Researcher: What surface does this minibinder cover on its target, 2-amino-4-hydroxy-6-hydroxymethyldihydropteridine pyrophosphokinase from Spirochaetales?

The target sequence is: MPLVVLGLGSNQGDSLRILEKAVEVLGIILGSLRQASIYETVPLHVTDQPKFFNTAVAGEYSKEPWALLSEIHKVEASFGRDRSKERRWGERTLDIDILLFGDQIIANHPLLEVPHPRLKERRFALEPLLELCPDAIDPASGIQYSGICRALPEQGIRRISGV

The starting design, 89 residues long, is: MKRLTRRERRQARRLLKYIERSIKVLEKLQGKGGEDEAGRRSLKVMRALYQIYGPDEVPNKALEMFVPADRNVDLAIEFLKFARDFVKQ

Folding the sequences together gives this model.
């Protein structure tokens, strides 16, 4: 049964509470769920936008990657996400990304790409992933994500103690 | 309507009893806190719904009502009543 890693992010409402509840829901979907610490990140665009909060979960999933994506979209929707209206403010209640799905490489742009195409560029995804899976590799290159993360510039991320 | 196996029908009957007991317990807690109890019971029910029926057969509204159910007992009761009605049909 493949191990999957999901990245979670929130910058709307009570983001810490939202992430905690999302992890609880994902524990219904994934087997043997583990959660990383929560990380705070600096907004990229405007000074008055809320801070982003990120975490990751790892767990077992026995169905196809498309089935997981469908379940993720249902979870996002249950937190009030409406993809048809979402682009209004750059603000999001809950985003869930598939970072890794076992050693699979899926290149069905733009609908389903695994590993996530931006994973290698984002400390806010790599740090929680490496907390859960320190020896994780990019299945396409064989390169360890720990080395990739170490080579990235600082991006204004910090671990928040506790959950 | 999903066709359930014999094992799943037994599980659904046990789930229904648990839901009905849970509603009674939470009704006694209305106005007295009880958010931890609401959360625990709602989670057990939501997990059982997915295990018995699968995510494709459980209405999205069940998940939408489950997400806020641990905030207070009244919201949990609403979720549980929805789940009860779903299991009964």
């Amino acid at each position: 049964m493949p191990l999957v890693v999901l990245g979670l992010g929130s910058n709307q409402g009570d983001s810490l509470r939202i992430l905690e509840k999302a992890v609880e829901v994902l524990g219904i979907i994934l087997g043997s769920l583990r959660q990383a610490s929560i990380y705070e990140t600096v907004p990229l665009h405007v000074t008055d936008q809320p801070k982003f909060f990120n975490t990751a979960v790892a767990g077992e999933y026995s169905k196809e990657p498309w089935a997981l994506l469908s379940e993720i979209h249902k979870v996002e929707a249950s937190f009030g996400r409406d993809r048809s209206k979402e682009r209004r403010w750059g603000e999001r209640t809950l985003d869930i990304d598939i970072l890794l799905f076992g050693d699979q490489i899926i290149a069905n742009h733009p609908l389903l790409e695994v590993p996530h195409p931006r994973l290698k560029e984002r400390r806010f995804a790599l740090e929680p992933l490496l907390e859960l899976c320190p020896d994780a590799i990019d299945p396409a290159s064989g390169i360890q994500y720990s080395g990739i993360c170490r080579a990235l510039p600082e991006q204004g991320i910090r671990r928040i103690s506790g959950v | 309507m999903k066709r359930l196996t014999r094992r799943e029908r037994r599980q659904a009957r046990r789930l229904l009893k648990y839901i009905e007991r849970s509603i009674k317990v939470l009704e006694k807690l209305q106005g007295k806190g009880g958010e931890d109890e609401a959360g625990r019971r709602s989670l057990k029910v939501m997990r059982a719904l997915y295990q018995i029926y699968g995510p494709d057969e459980v209405p999205n509204k069940a998940l939408e009502m489950f997400v806020p159910a641990d905030r207070n007992v009244d919201l949990a009761i609403e979720f549980l009543k929805f789940a009860r009605d779903f299991v009964k049909q």

Modeller: It covers a helical surface where the target's nonpolar Val25, Ile28, Val75 and Phe79 lie alongside Ser78 and the charged Arg17, Lys21, Glu24, Glu71 and Lys74. The binder meets them with its second and third helices and neighbouring loops. All structures and outcomes here are computed predictions, with nothing measured in a laboratory.

Researcher: The first trial changes a binder loop residue, Asp70Tyr. What happens?

Modeller: Predicted affinity decreases sharply from the starting design. Asp70 forms salt bridges with the target's Arg17 and Lys21, although it also lies near the like-charged Glu24. With tyrosine, the binder cannot be placed reliably, plausibly because a bulky neutral ring cannot replace those charge pairs.

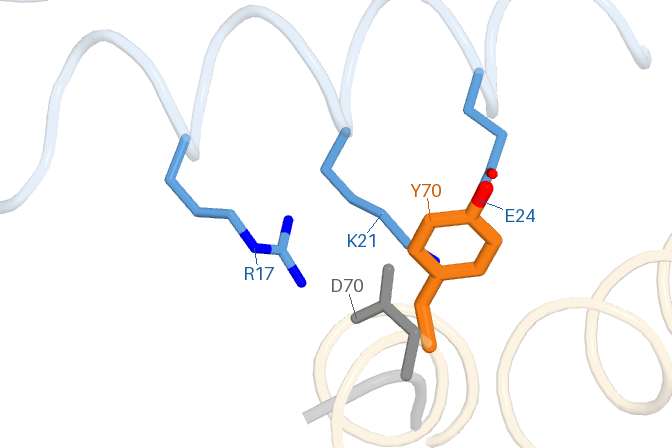
Asp70Tyr is overlaid on the earlier pose, with the old side chain gray, the new one orange, and target Arg17, Lys21 and Glu24 blue. Throughout, dashed lines are the polar contacts of just the one model drawn; the discussion ignores those that don't recur across predictions.

Researcher: What about Asn60Ala + Leu63Ile, in the binder's third helix?

Modeller: That is expected to be a much weaker binder. Asn60 rests against the target's Lys74, and Leu63 against Val25, Val75 and Ser78. The variant's pose is uncertain. Alanine shortens one side chain and isoleucine branches closer to the backbone, so either could spoil the fit.

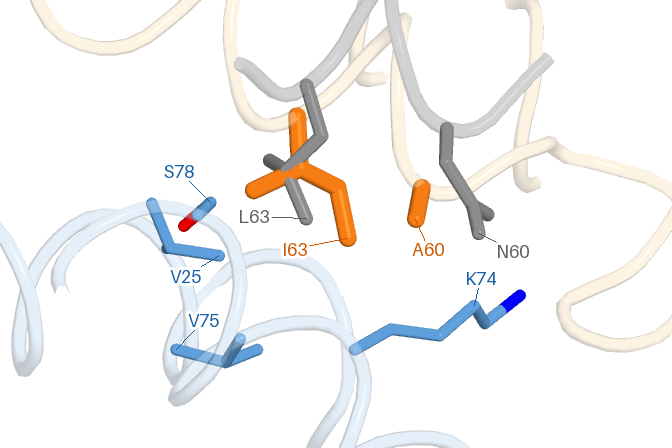
Asn60Ala + Leu63Ile is shown with target Val25, Lys74, Val75 and Ser78.

Researcher: And Leu43Arg + Phe66Met, in the second and third helices?

Modeller: The pair underperforms badly in silico. Leu43 lies against the target's Glu24 and Ile28, while Phe66 covers Lys21 and Val25. No dependable arrangement emerges for the variant. Putting a charge beside Ile28 may be costly, as may losing the aromatic ring, but the effects cannot be separated.

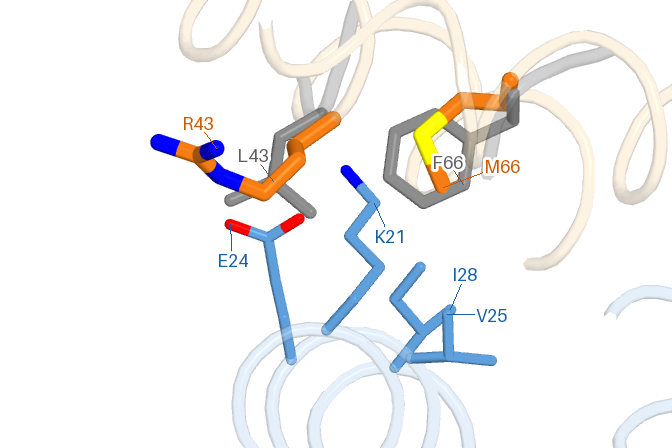
Leu43Arg + Phe66Met is overlaid on the earlier pose beside target Lys21, Glu24, Val25 and Ile28.

Researcher: How does Tyr50Val + Asp70Val fare?

Modeller: Predicted affinity falls steeply, so the starting design remains the running best. Tyr50, in the second helix, contacts the target's Ile28, which valine may be too short to reach. The variant's placement is unresolved, and again the acid that pairs with target Arg17 and Lys21 is gone.

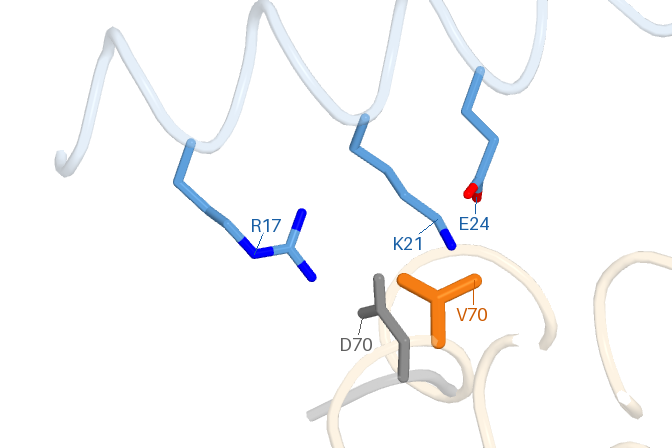
Asp70Val is overlaid on the earlier pose near target Arg17, Lys21 and Glu24.

Researcher: What comes of Pro55Ser + Asn60His?

Modeller: It outperforms the start in silico and becomes the running best. In the loop before the third helix, Pro55 leans on the target's Glu71 and makes a backbone hydrogen bond to Lys74. Serine brings a hydroxyl and hydrogen-bonds to Glu71. His60 keeps asparagine's contact with target Lys74 and adds a hydrogen bond to its backbone.

The binder's Leu63 also reaches Lys74, although its Asp56 comes near the like-charged Glu71. The added hydrogen bonds may explain the gain, but neither change can be credited alone.

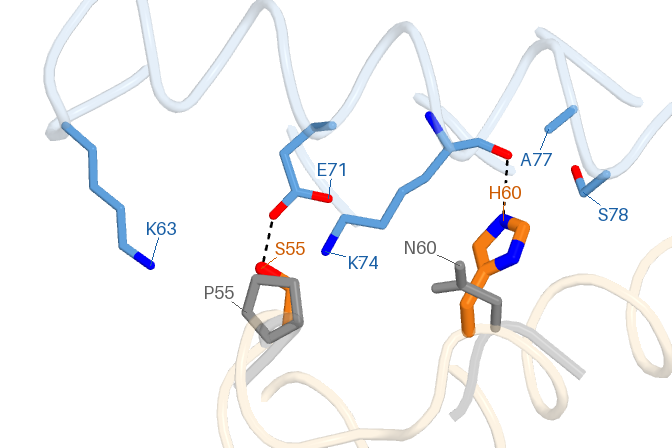
Pro55Ser + Asn60His is shown with target Lys63, Glu71, Lys74, Ala77 and Ser78.

Researcher: With both carried forward, what does Ser55Arg do?

Modeller: It gives a far weaker predicted binder. Serine's hydrogen bond to target Glu71 gives way to an uncertain pose. Arginine could in principle pair with glutamate, so the result suggests that size or geometry matters more here than opposite charge.

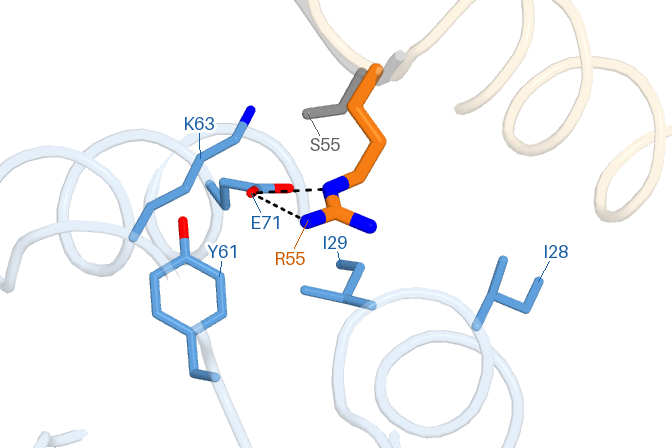
Ser55Arg is shown with target Ile28, Ile29, Tyr61, Lys63 and Glu71.

Researcher: And Ser55Glu + Val67Asn?

Modeller: There is a large decrease in predicted affinity. In the running best, Ser55 bonds to target Glu71, and Val67 in the third helix sits against Phe79. The new contacts cannot be trusted, but glutamate could repel Glu71, and polar asparagine is probably a poor partner for that aromatic ring.

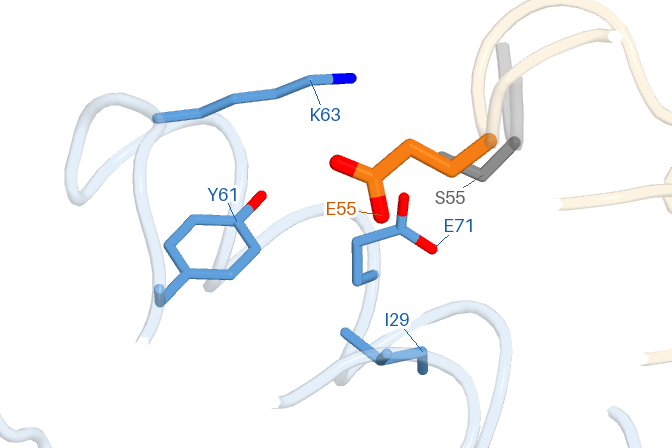
Ser55Glu is overlaid on the earlier pose near target Ile29, Tyr61, Lys63 and Glu71.

Researcher: How about Arg47Leu + Val67Asp?

Modeller: This falls far short of the running best in silico. Arg47, in the second helix, only grazes the target's Ile28, and the variant has no settled placement to show what leucine does. Putting a charge where Val67 meets target Phe79 is a plausible cost, though this trial does not isolate it.

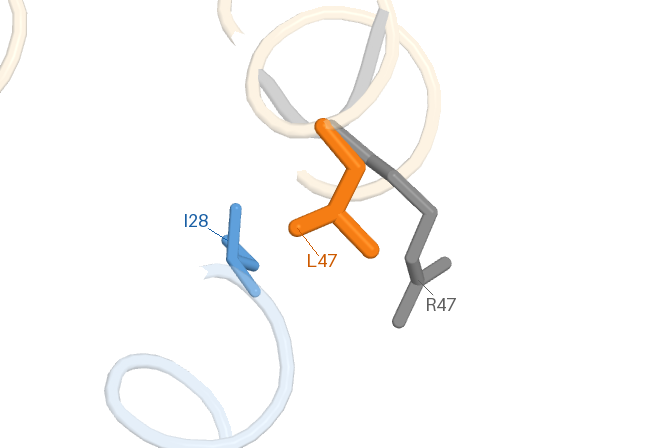
Arg47Leu is overlaid on the earlier pose beside target Ile28.

Researcher: What does Leu63Arg do by itself?

Modeller: Predicted affinity drops a long way. Leucine nestles among the target's Lys74, Val75 and Ser78, whereas arginine keeps only Lys74. The binder's His60 also loses its packing against Lys74. Binder Arg71 gains contact with target Arg17, and Asp56 no longer lies near target Glu71, but these apparently cannot compensate. The spot seems to need a nonpolar side chain.

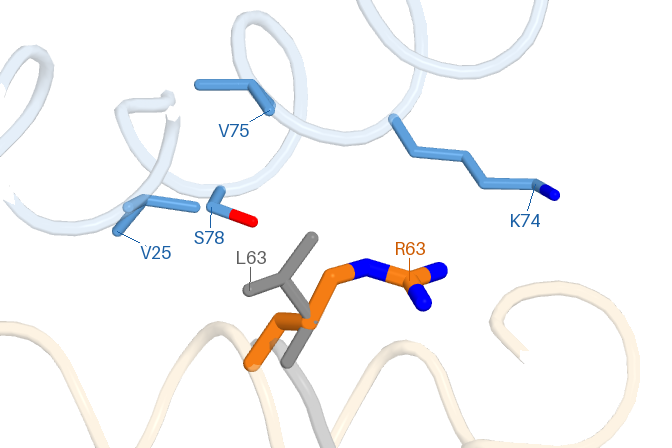
Leu63Arg is shown with target Val25, Lys74, Val75 and Ser78.

Researcher: What is the outcome for Tyr50Phe + Ser55Asp?

Modeller: A much weaker binder is expected. Tyr50's contact with target Ile28 and Ser55's bond to Glu71 are replaced by an unreliable pose. Phenylalanine keeps the ring but drops the hydroxyl, while aspartate brings negative charge toward Glu71. Repulsion is a reasonable guess, though the missing hydroxyl could matter too.

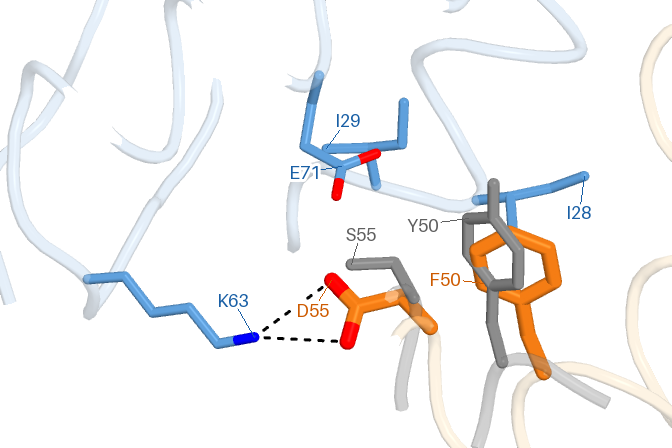
Tyr50Phe + Ser55Asp is shown with target Ile28, Ile29, Lys63 and Glu71.

Researcher: And Pro68Asp, in the third helix?

Modeller: Predicted affinity increases, making this the running best. Proline has no consistent contact with the target, and aspartate only brushes its Ser78. Nearby, binder Arg71 settles against target Arg17, and binder Asp70 is no longer close to the like-charged target Glu24. Direct contact explains little. Proline constrains the backbone and lacks an amide hydrogen, so replacing it may let the helix end and following loop sit better.

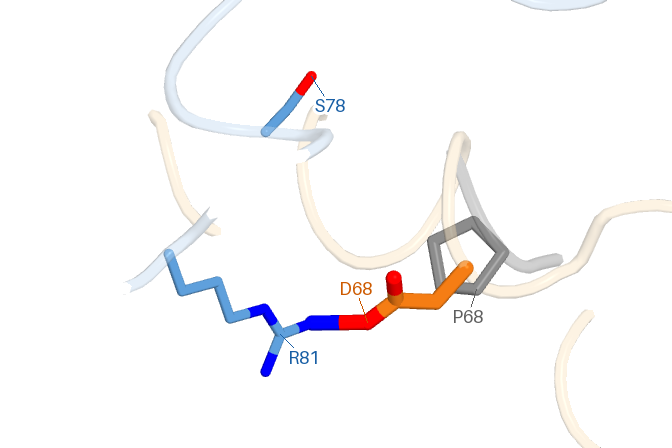
Pro68Asp is shown with target Ser78 and Arg81.

Researcher: Keeping Asp68, what happens with Leu63His?

Modeller: It underperforms by a wide margin in silico. Leucine here contacts the target's Val25, Lys74, Val75 and Ser78, and with histidine no clear binding arrangement is predicted. A flat, more polar ring probably suits those valines poorly. Together with the arginine and paired isoleucine trials, this suggests a preference for leucine's nonpolar character and perhaps its exact shape.

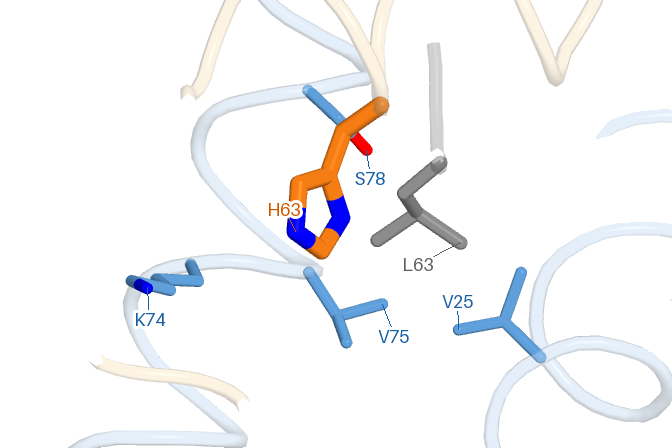
Leu63His is shown with target Val25, Lys74, Val75 and Ser78.

Researcher: What about Arg71Asn, in the loop after the third helix?

Modeller: It is expected to be a weaker binder. Arg71 lies against the target's Arg17 despite their shared charge, while asparagine hardly reaches it. Binder Asp70 also loses its packing against target Lys21, although His60 regains a hydrogen bond to the Lys74 backbone that is absent in the running best. The lost packing may outweigh any relief from repulsion.

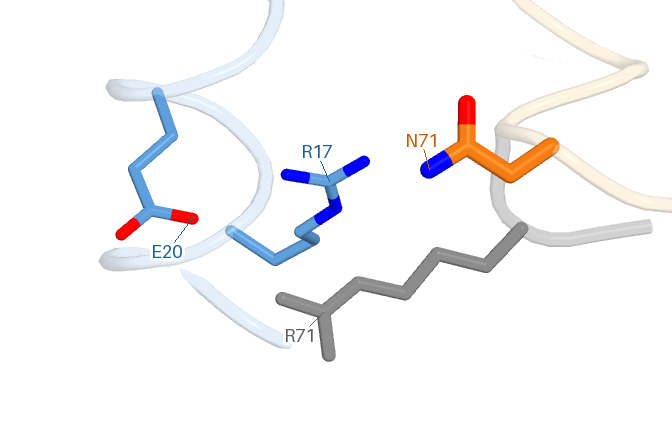
Arg71Asn is shown with target Arg17 and Glu20.

Researcher: And Arg71Tyr at the same position?

Modeller: Predicted affinity decreases here too. Tyrosine makes only glancing contact with target Arg17 and Glu24, with the same shifts at the binder's Asp70 and His60. Bulk alone seems insufficient, and arginine's long, flexible chain may be what fits against Arg17.

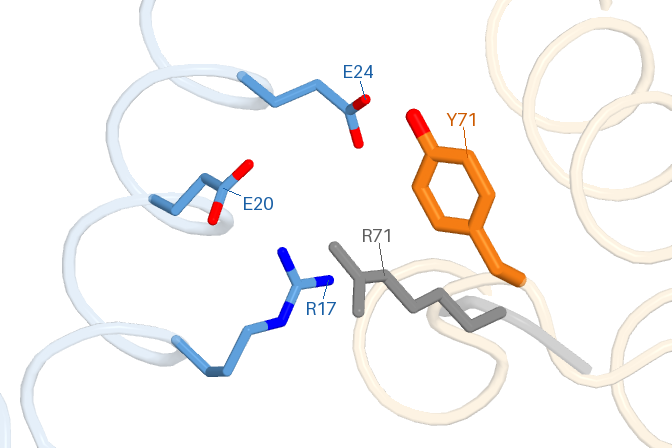
Arg71Tyr is shown with target Arg17, Glu20 and Glu24.

Researcher: How does Tyr50His + Val67Met compare?

Modeller: It heavily underperforms the running best in silico. His50 retains tyrosine's contact with target Ile28. Where Val67 meets the target's Ser78 and Phe79, methionine reaches Lys21, Val25 and Phe79 and makes a backbone hydrogen bond to Trp89. Binder Ser55 loses a backbone hydrogen bond to target Lys74. These contacts do not readily explain so large a decline, and a wider reach evidently guarantees nothing.

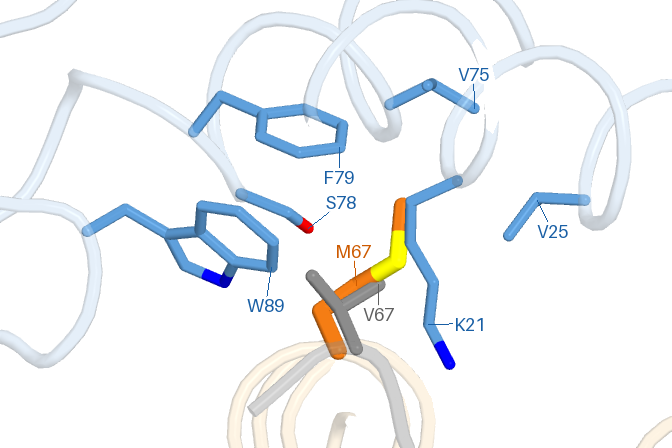
Val67Met is shown with target Lys21, Val25, Val75, Ser78, Phe79 and Trp89.

Researcher: Which design is best overall?

Modeller: The one carrying Pro55Ser + Asn60His + Pro68Asp, which is expected to be a much stronger binder than the start and has a confidently predicted interface.

Its sequence is: MKRLTRRERRQARRLLKYIERSIKVLEKLQGKGGEDEAGRRSLKVMRALYQIYGSDEVPHKALEMFVDADRNVDLAIEFLKFARDFVKQ

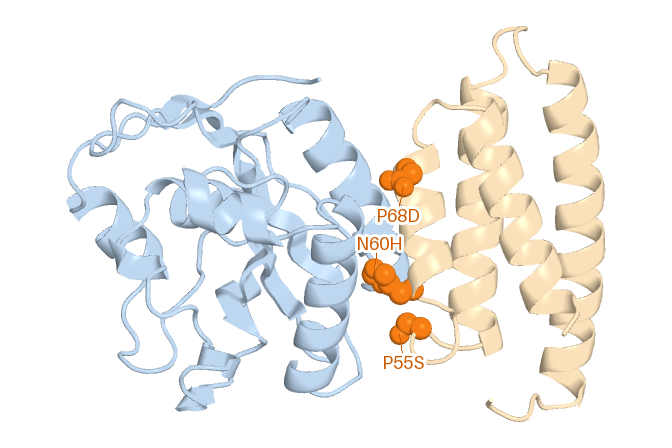
The whole final complex has the target in pale blue and the binder in pale orange, with side chains that differ from the start as orange spheres.

Researcher: So what does this target want from a binder?

Modeller: The predictions favor a nonpolar centre, with binder Leu63 against the target's Val25, Lys74, Val75 and Ser78. Around it, Phe66 covers target Lys21 and Val25, Val67 meets Ser78 and Phe79, and Leu43, Met46 and Tyr50 gather on Ile28. Evidence for these surrounding positions is less direct, since they change only in pairs and Met46 is untested.

At one edge, they favor small, neutral Ser55 bonding to target Glu71 and Lys74, together with His60 against Lys74 and Ser78, while Asp56 forms a salt bridge to Lys74. At the other, they favor acidic Asp70 pairing with target Arg17 and Lys21, long Arg71 alongside Arg17, and aspartate over proline at binder position 68.

On the binder, the predictions argue against arginine or histidine at 63, arginine at 55, losing the acid at 70, and asparagine or tyrosine at 71. Paired changes also cast doubt on acids at 55 and on polar or longer side chains at 67.